User: The target is the bacterial ATP synthase epsilon chain.

Target sequence: MAENQTKLHCVVVTPEKALVDQASDSLVIPLFDGEMGILPNRAALVSKLGFGCLRIRNGSTDSFFFIEGGTVQISKNIVTLLTPRATELAALDVTSAKALIESNLEGKTANERSKLKERARAIVRASSKLNRK

Starting nanobody: QVQLVETGGGLVQPGGSLRLSCTASGFTVGEYLMNWVRQAPGKGLEWLSSIIGDIGFTTYADSVKGRFTISRDNAKNTLYLQMNSLQPDDTAVYFCARVDVRPGEGVYWYWGQGTQVTVSS

In silico complex, binder last:
């Protein structure tokens, strides 16, 4: 019997700094096509991140980050998220996101408007995780 | 010692193409998470593309997907960025970057000096 608390090691990196470097029991990561739960000792994975919420669970503590795309690599219980931007969920400006969804976004192309609204809707969805009991 | 040297920047007209090169020394590009990042005048850093060493998996920022292609030549220890359909807002200093993730110790960025790309008529 081995009483090892096998853990994941979660690293979140932006071009400007490393935002997260910590052990965790489990993660939920925002892939481009949905959320994925990660437990220790899963098979290696490389995939694309979408706009969404990273949940980092360690013991009784949950940490939440809004991830804005990028790459995830899982190897040997190390989960690396390389992302253009990650923000602690509590720091998101949900009010501005809601307003942006309703905005005409004058001066933007159709593609630019679609991307800005996709991001804004993802912020609103992610913010609900802070309000859950 | 880790060194990265970007070349291939320059002036190009809108719609044109450029190929950037990044020659690495002190490490093997195929073993690390390699990236292209740019910084437009007065703006922050913008990640563009990654290639992860062993499997060659590539990812792109939405702003450049379909126009830019990251690749590498392990024999020449060189990373490339092929840039097509360039527009004025692609004007920036382009950096090659290695990200070294050392769990529990930290994350280390190694940058080249950058190469200027200017898209203007």
């Amino acid at each position: 019997m081995a009483e090892n608390q096998t853990k994941l090691h979660c690293v979140v990196v932006t071009p400007e700094k490393a935002l997260v470097d910590q052990a965790s029991d489990s993660l939920v990561i925002p892939l481009f096509d949905g959320e994925m739960g990660i437990l220790p000792n899963r098979a290696a994975l490389v995939s694309k991140l979408g706009f969404g919420c990273l949940r980092i669970r360690n013991g009784s503590t949950d940490s939440f980050f809004f991830i804005e795309g990028g790459t995830v690599q899982i190897s040997k219980n190390i989960v690396t998220l390389l992302t253009p931007r990650a923000t602690e969920l509590a720091a998101l400006d949900v009010t501005s996101a809601k307003a942006l969804i309703e905005s005409n976004l004058e001066g933007k192309t159709a593609n630019e408007r679609s991307k800005l609204k996709e991001r804004a809707r993802a912020i609103v969805r992610a913010s609900s995780k802070l309000n859950r009991k | 010692q880790v060194q990265l040297v970007e070349t291939g920047g320059g002036l190009v007209q809108p719609g044109g193409s450029l190929r950037l090169s990044c020659t690495a020394s002190g490490f093997t590009v195929g073993e690390y998470l390699m990236n292209w990042v740019r910084q437009a005048p007065g703006k922050g850093l913008e990640w563009l593309s990654s290639i992860i060493g062993d499997i060659g998996f590539t990812t792109y920022a939405d702003s450049v997907k379909g126009r830019f292609t990251i690749s590498r030549d392990n024999a020449k220890n060189t990373l490339y960025l092929q840039m097509n359909s360039l527009q004025p807002d692609d004007t920036a200093v382009y950096f090659c970057a290695r990200v070294d993730v050392r769990p529990g110790e930290g994350v280390y960025w190694y940058w080249g000096q950058g190469t200027q790309v200017t898209v203007s008529s």

Every structure and binding effect here is computed rather than measured.

Numbering each chain sequentially, what does the binder mutation S50W do?

Advisor: It is predicted to leave binding about the same. In CDR2, S50 only grazes target T71 and L82, whereas tryptophan rests against L82. Other contacts shift both ways: binder I52 gains target L82, for example, while binder W109 loses it. The gains and losses may cancel, and the start remains the baseline.

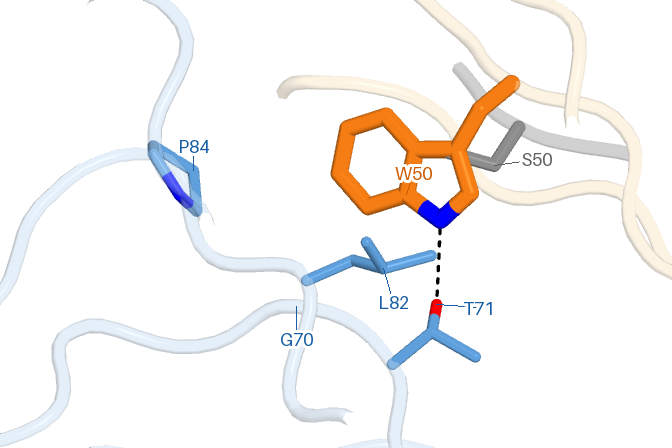
S50W, with the old side chain in gray, the new one in orange and target G70, T71, L82 and P84 in blue. Throughout, dashed lines are the polar contacts of just the one model drawn; the discussion ignores those that don't recur across predictions.

User: What about S50D?

Advisor: Predicted binding is again essentially unchanged. Aspartate hydrogen-bonds to target T71 and meets L82, but the cost of partly burying a charge may offset these contacts. S50 stays.

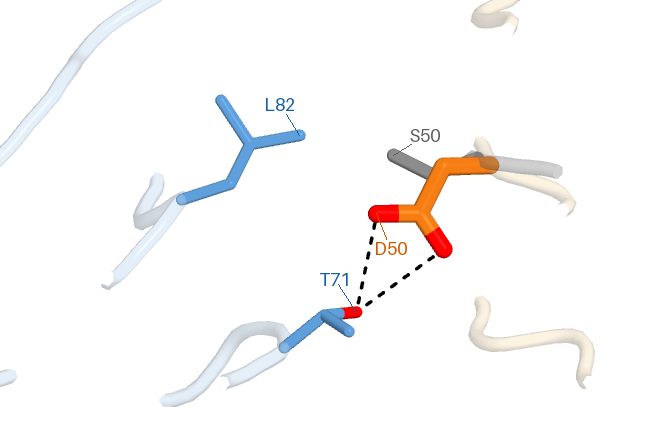
S50D beside target T71 and L82.

User: How does the double mutant T59Q/W109K fare?

Advisor: It is predicted to impair binding and is dropped. Framework T59 hydrogen-bonds to target T71, while W109 in CDR3 covers target V13, T14, P15 and L82. The mutant cannot be placed reliably, so its contacts are unknown. Lysine seems a poor match for that largely nonpolar patch, but neither mutation can be blamed alone.

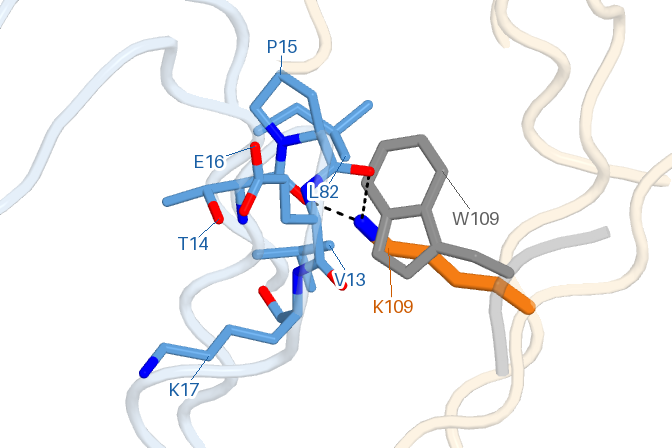
W109K with target V13, T14, P15, E16, K17 and L82.

User: And G104R?

Advisor: No appreciable change in binding is predicted, so glycine stays. This CDR3 residue hydrogen-bonds through its backbone to target H9 and D21, while arginine only brushes them. The contacts do not explain why losing those bonds costs so little.

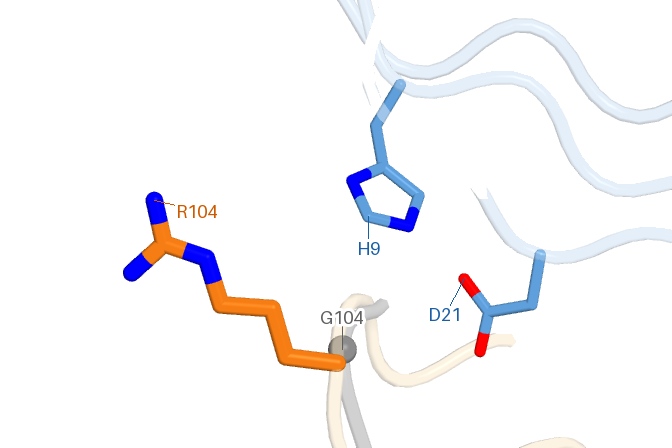
G104R near target H9 and D21.

User: What does G106R do?

Advisor: This mutation is predicted to impair binding and is not kept. G106 in CDR3 lies just within reach of target D21, and the mutant has no dependable modelled complex. The loop may need glycine's small size or flexibility here.

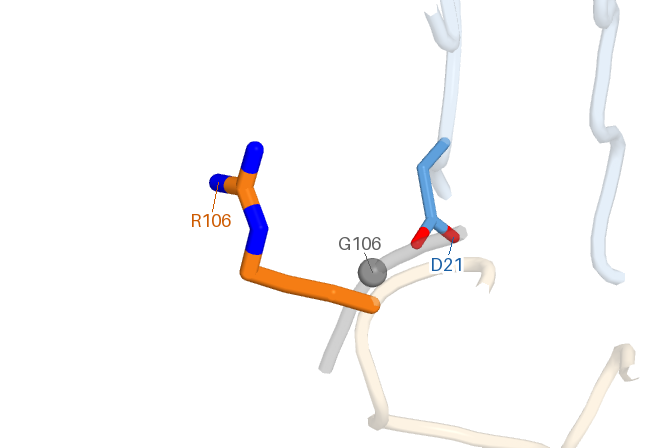
G106R near target D21.

User: What happens with V99L?

Advisor: It is predicted to improve binding greatly. Valine at this CDR3 position scarcely reaches target V13, while the longer leucine settles against it, plausibly filling a hydrophobic gap. That apparently outweighs losing the contact of binder L33 with target L82 and the backbone hydrogen bond of binder G104 to target D21. V99L becomes the baseline.

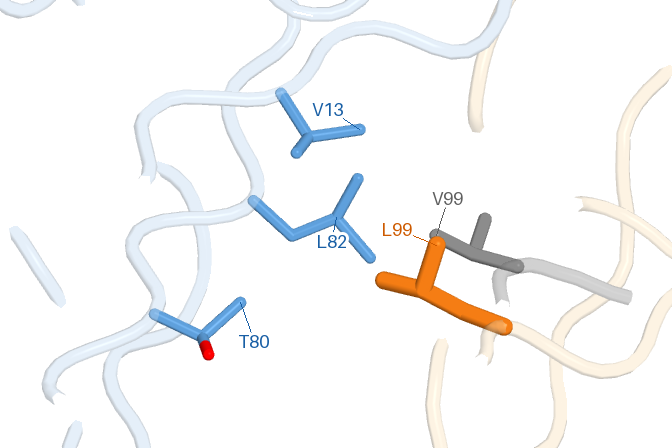
V99L with target V13, T80 and L82.

User: How does F57Y compare with that baseline?

Advisor: Tyrosine is predicted to impair binding severely, so F57 stays. Both rings sit against target V46 and S47 from CDR2, but in the mutant binder L99 loses target V13. The added hydroxyl may be poorly accommodated and shift the binder, though the local contacts do not show why.

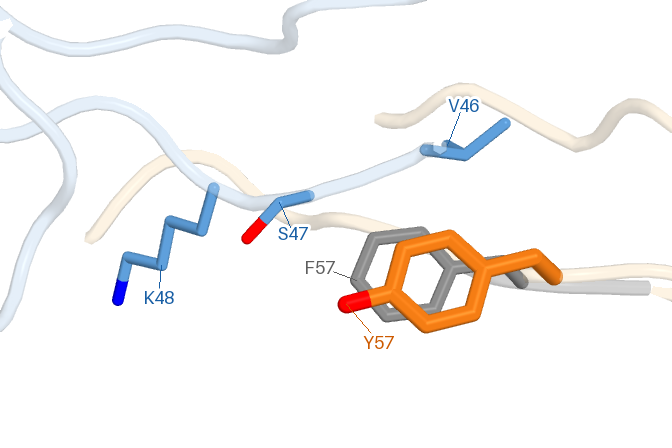
F57Y beside target V46, S47 and K48.

User: And F57L?

Advisor: It is also predicted to impair binding and is set aside. Leucine still touches target V46 and S47, and binder K65 no longer lies near the like-charged target K48, which ought to help. Perhaps a branched side chain fits this surface less well than a flat ring.

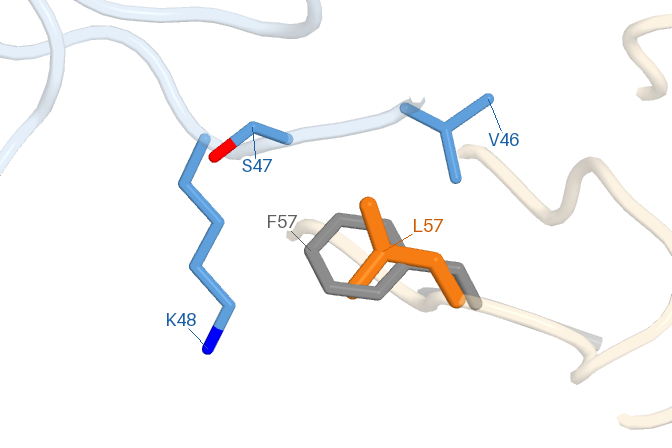
F57L beside target V46, S47 and K48.

User: What about F57W/V101M?

Advisor: Together they are predicted to impair binding sharply, and neither is kept. In the baseline, F57 meets target V46 and S47, and V101 in CDR3 meets target V11 and T80. The mutant's placement is uncertain. Both replacements are larger and could crowd the interface, but their effects cannot be separated.

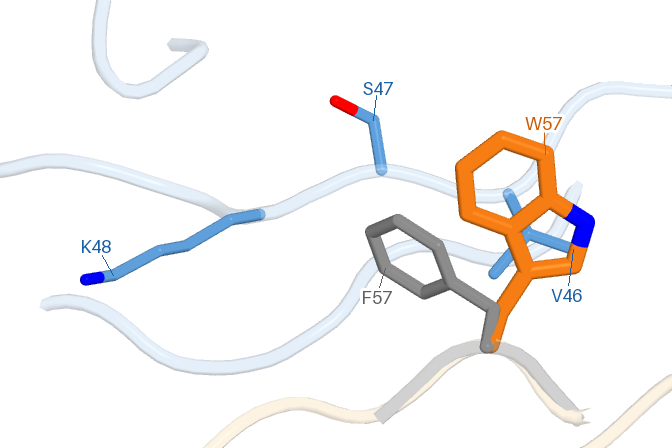
F57W, laid onto the earlier design's pose, with target V46, S47 and K48.

User: What does P103N/Y108K do?

Advisor: This CDR3 pair is predicted to improve binding. P103 lies against target H9 and I78; asparagine keeps I78 and hydrogen-bonds to H9, while binder V101 also gains I78. Neither tyrosine nor lysine at 108 touches the target consistently. The hydrogen bond is a plausible contributor, but Y108K could act indirectly, so neither gets sole credit. Both join V99L in the baseline.

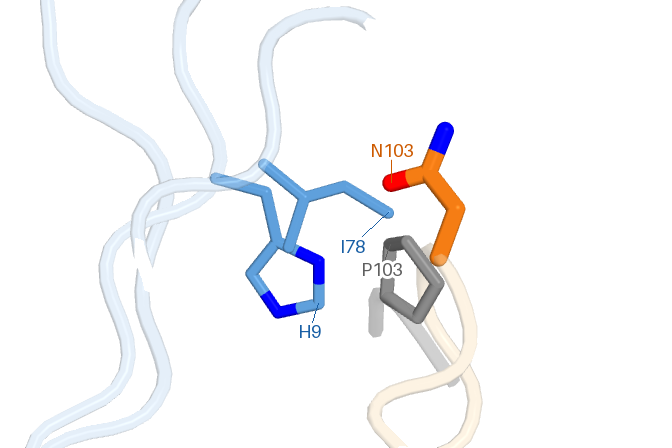
P103N with target H9 and I78.

User: How does I52F/F57W fare?

Advisor: The mutant is predicted to impair binding greatly and is dropped. In CDR2, F52 retains isoleucine's contacts with target V46 and Q73, but W57 keeps only V46, losing target S47 and K48. A salt bridge between binder D62 and target K115 also disappears. Two larger side chains around V46 may displace the binder.

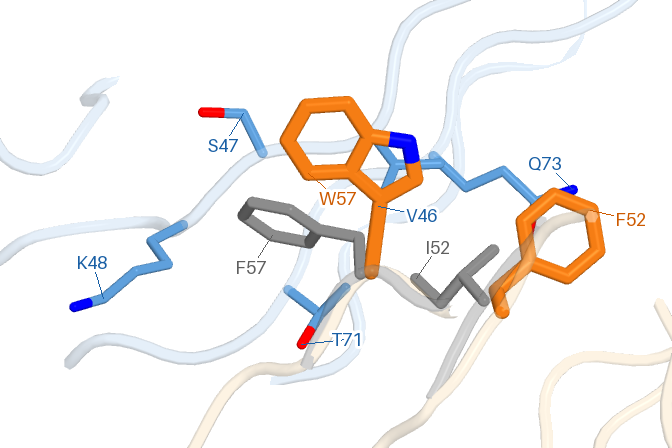
I52F/F57W with target V46, S47, K48, T71 and Q73.

User: And F57I?

Advisor: Isoleucine is predicted to impair binding. It holds target V46 but gives up S47 and K48, and separating binder K65 from target K48 evidently does not compensate. F57 stays, its flat, nonpolar ring apparently fitting better than either aliphatic side chains or larger aromatics.

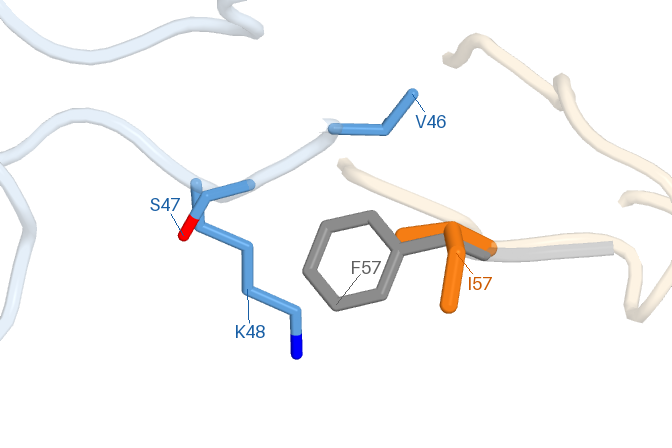
F57I beside target V46, S47 and K48.

User: What happens with L33I?

Advisor: It is predicted to impair binding and is not carried forward. L33 in CDR1 only skims target Q73 and L82, while isoleucine sits firmly against Q73. Binder W109 gains target T14, and binder V101 loses target I78. This mixed exchange does not clearly explain the result.

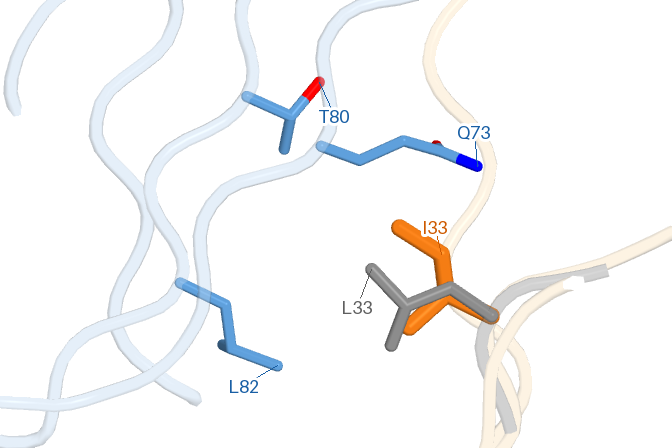
L33I with target Q73, T80 and L82.

User: What about R102K?

Advisor: Binding is predicted to hold about level, so R102 stays. Arginine at this CDR3 position grazes target H9, and lysine grazes H9 and I78. Keeping the charge at such a peripheral site probably changes little.

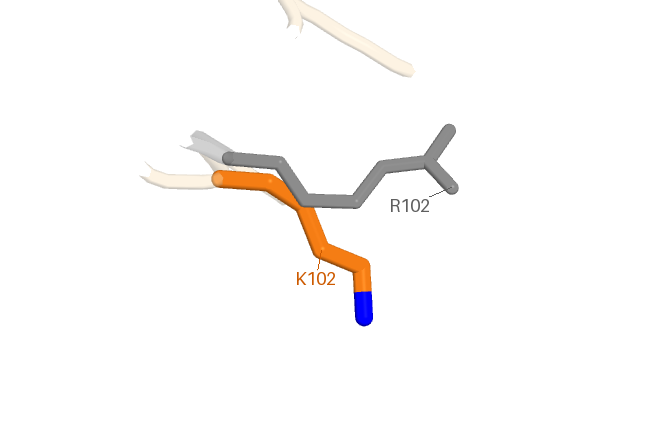
R102K, with no target residue close enough to be drawn.

User: What does L33W do?

Advisor: Tryptophan is predicted to improve binding. Where leucine made only glancing contact, the broad indole lies across target T71, Q73, T80 and L82. Covering these strand residues probably more than repays the lost contact between binder I52 and target Q73. L33W joins the baseline.

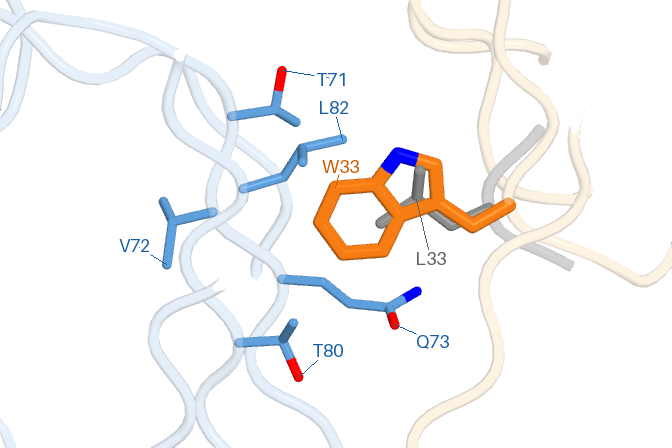
L33W with target T71, V72, Q73, T80 and L82.

User: And W33S?

Advisor: It is predicted to impair binding severely, so W33 stays. Serine holds none of tryptophan's contacts; binder I52 also loses target V46, and binder T59 loses target K48. Binder L99 regains target V13 and binder W109 hydrogen-bonds to the backbone of target T14, but this apparently falls short. Taken with leucine and isoleucine, the result suggests that position 33 benefits from a broad side chain.

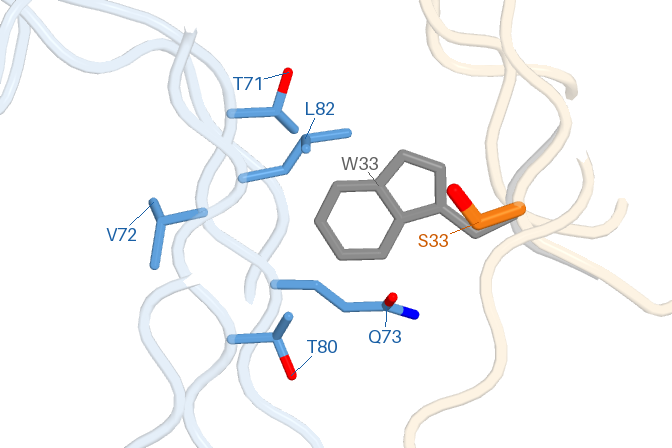
W33S with target T71, V72, Q73, T80 and L82.

User: Which design is best overall, and what does this target want from a binder?

Advisor: The best is L33W/V99L/P103N/Y108K, which has a confidently modelled interface and is predicted to bind far better than the start.

Final sequence: QVQLVETGGGLVQPGGSLRLSCTASGFTVGEYWMNWVRQAPGKGLEWLSSIIGDIGFTTYADSVKGRFTISRDNAKNTLYLQMNSLQPDDTAVYFCARLDVRNGEGVKWYWGQGTQVTVSS

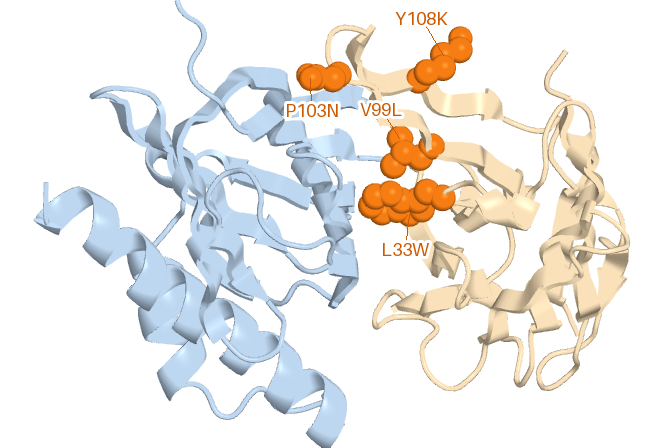
The final complex, with the target in pale blue, the binder in pale orange and side chains that differ from the start as orange spheres.

The predictions favor close, mostly hydrophobic coverage of the target's strands. That means a broad aromatic at binder position 33, over target T71, Q73, T80 and L82, and phenylalanine at 57, against target V46, S47 and K48. At binder position 99 they favor leucine's reach, which meets target V13 when introduced and L82 in the final model.

Binder V37, L45, W47, W109 and W111 surround target P15, while binder V101 and V107 cover target V11, T80, V13 and A18, though none is varied alone. Asparagine at binder position 103, beside target I78, is favored together with lysine at 108, but its hydrogen bond to target H9 is absent from the final model.

In the binder, the predictions argue against serine or isoleucine at 33, arginine at 106, the T59Q/W109K pair and every tested mutant that replaces F57, even with tyrosine. The mutations tried at 50, 102 and 104 offer no predicted gain, even when they add contacts.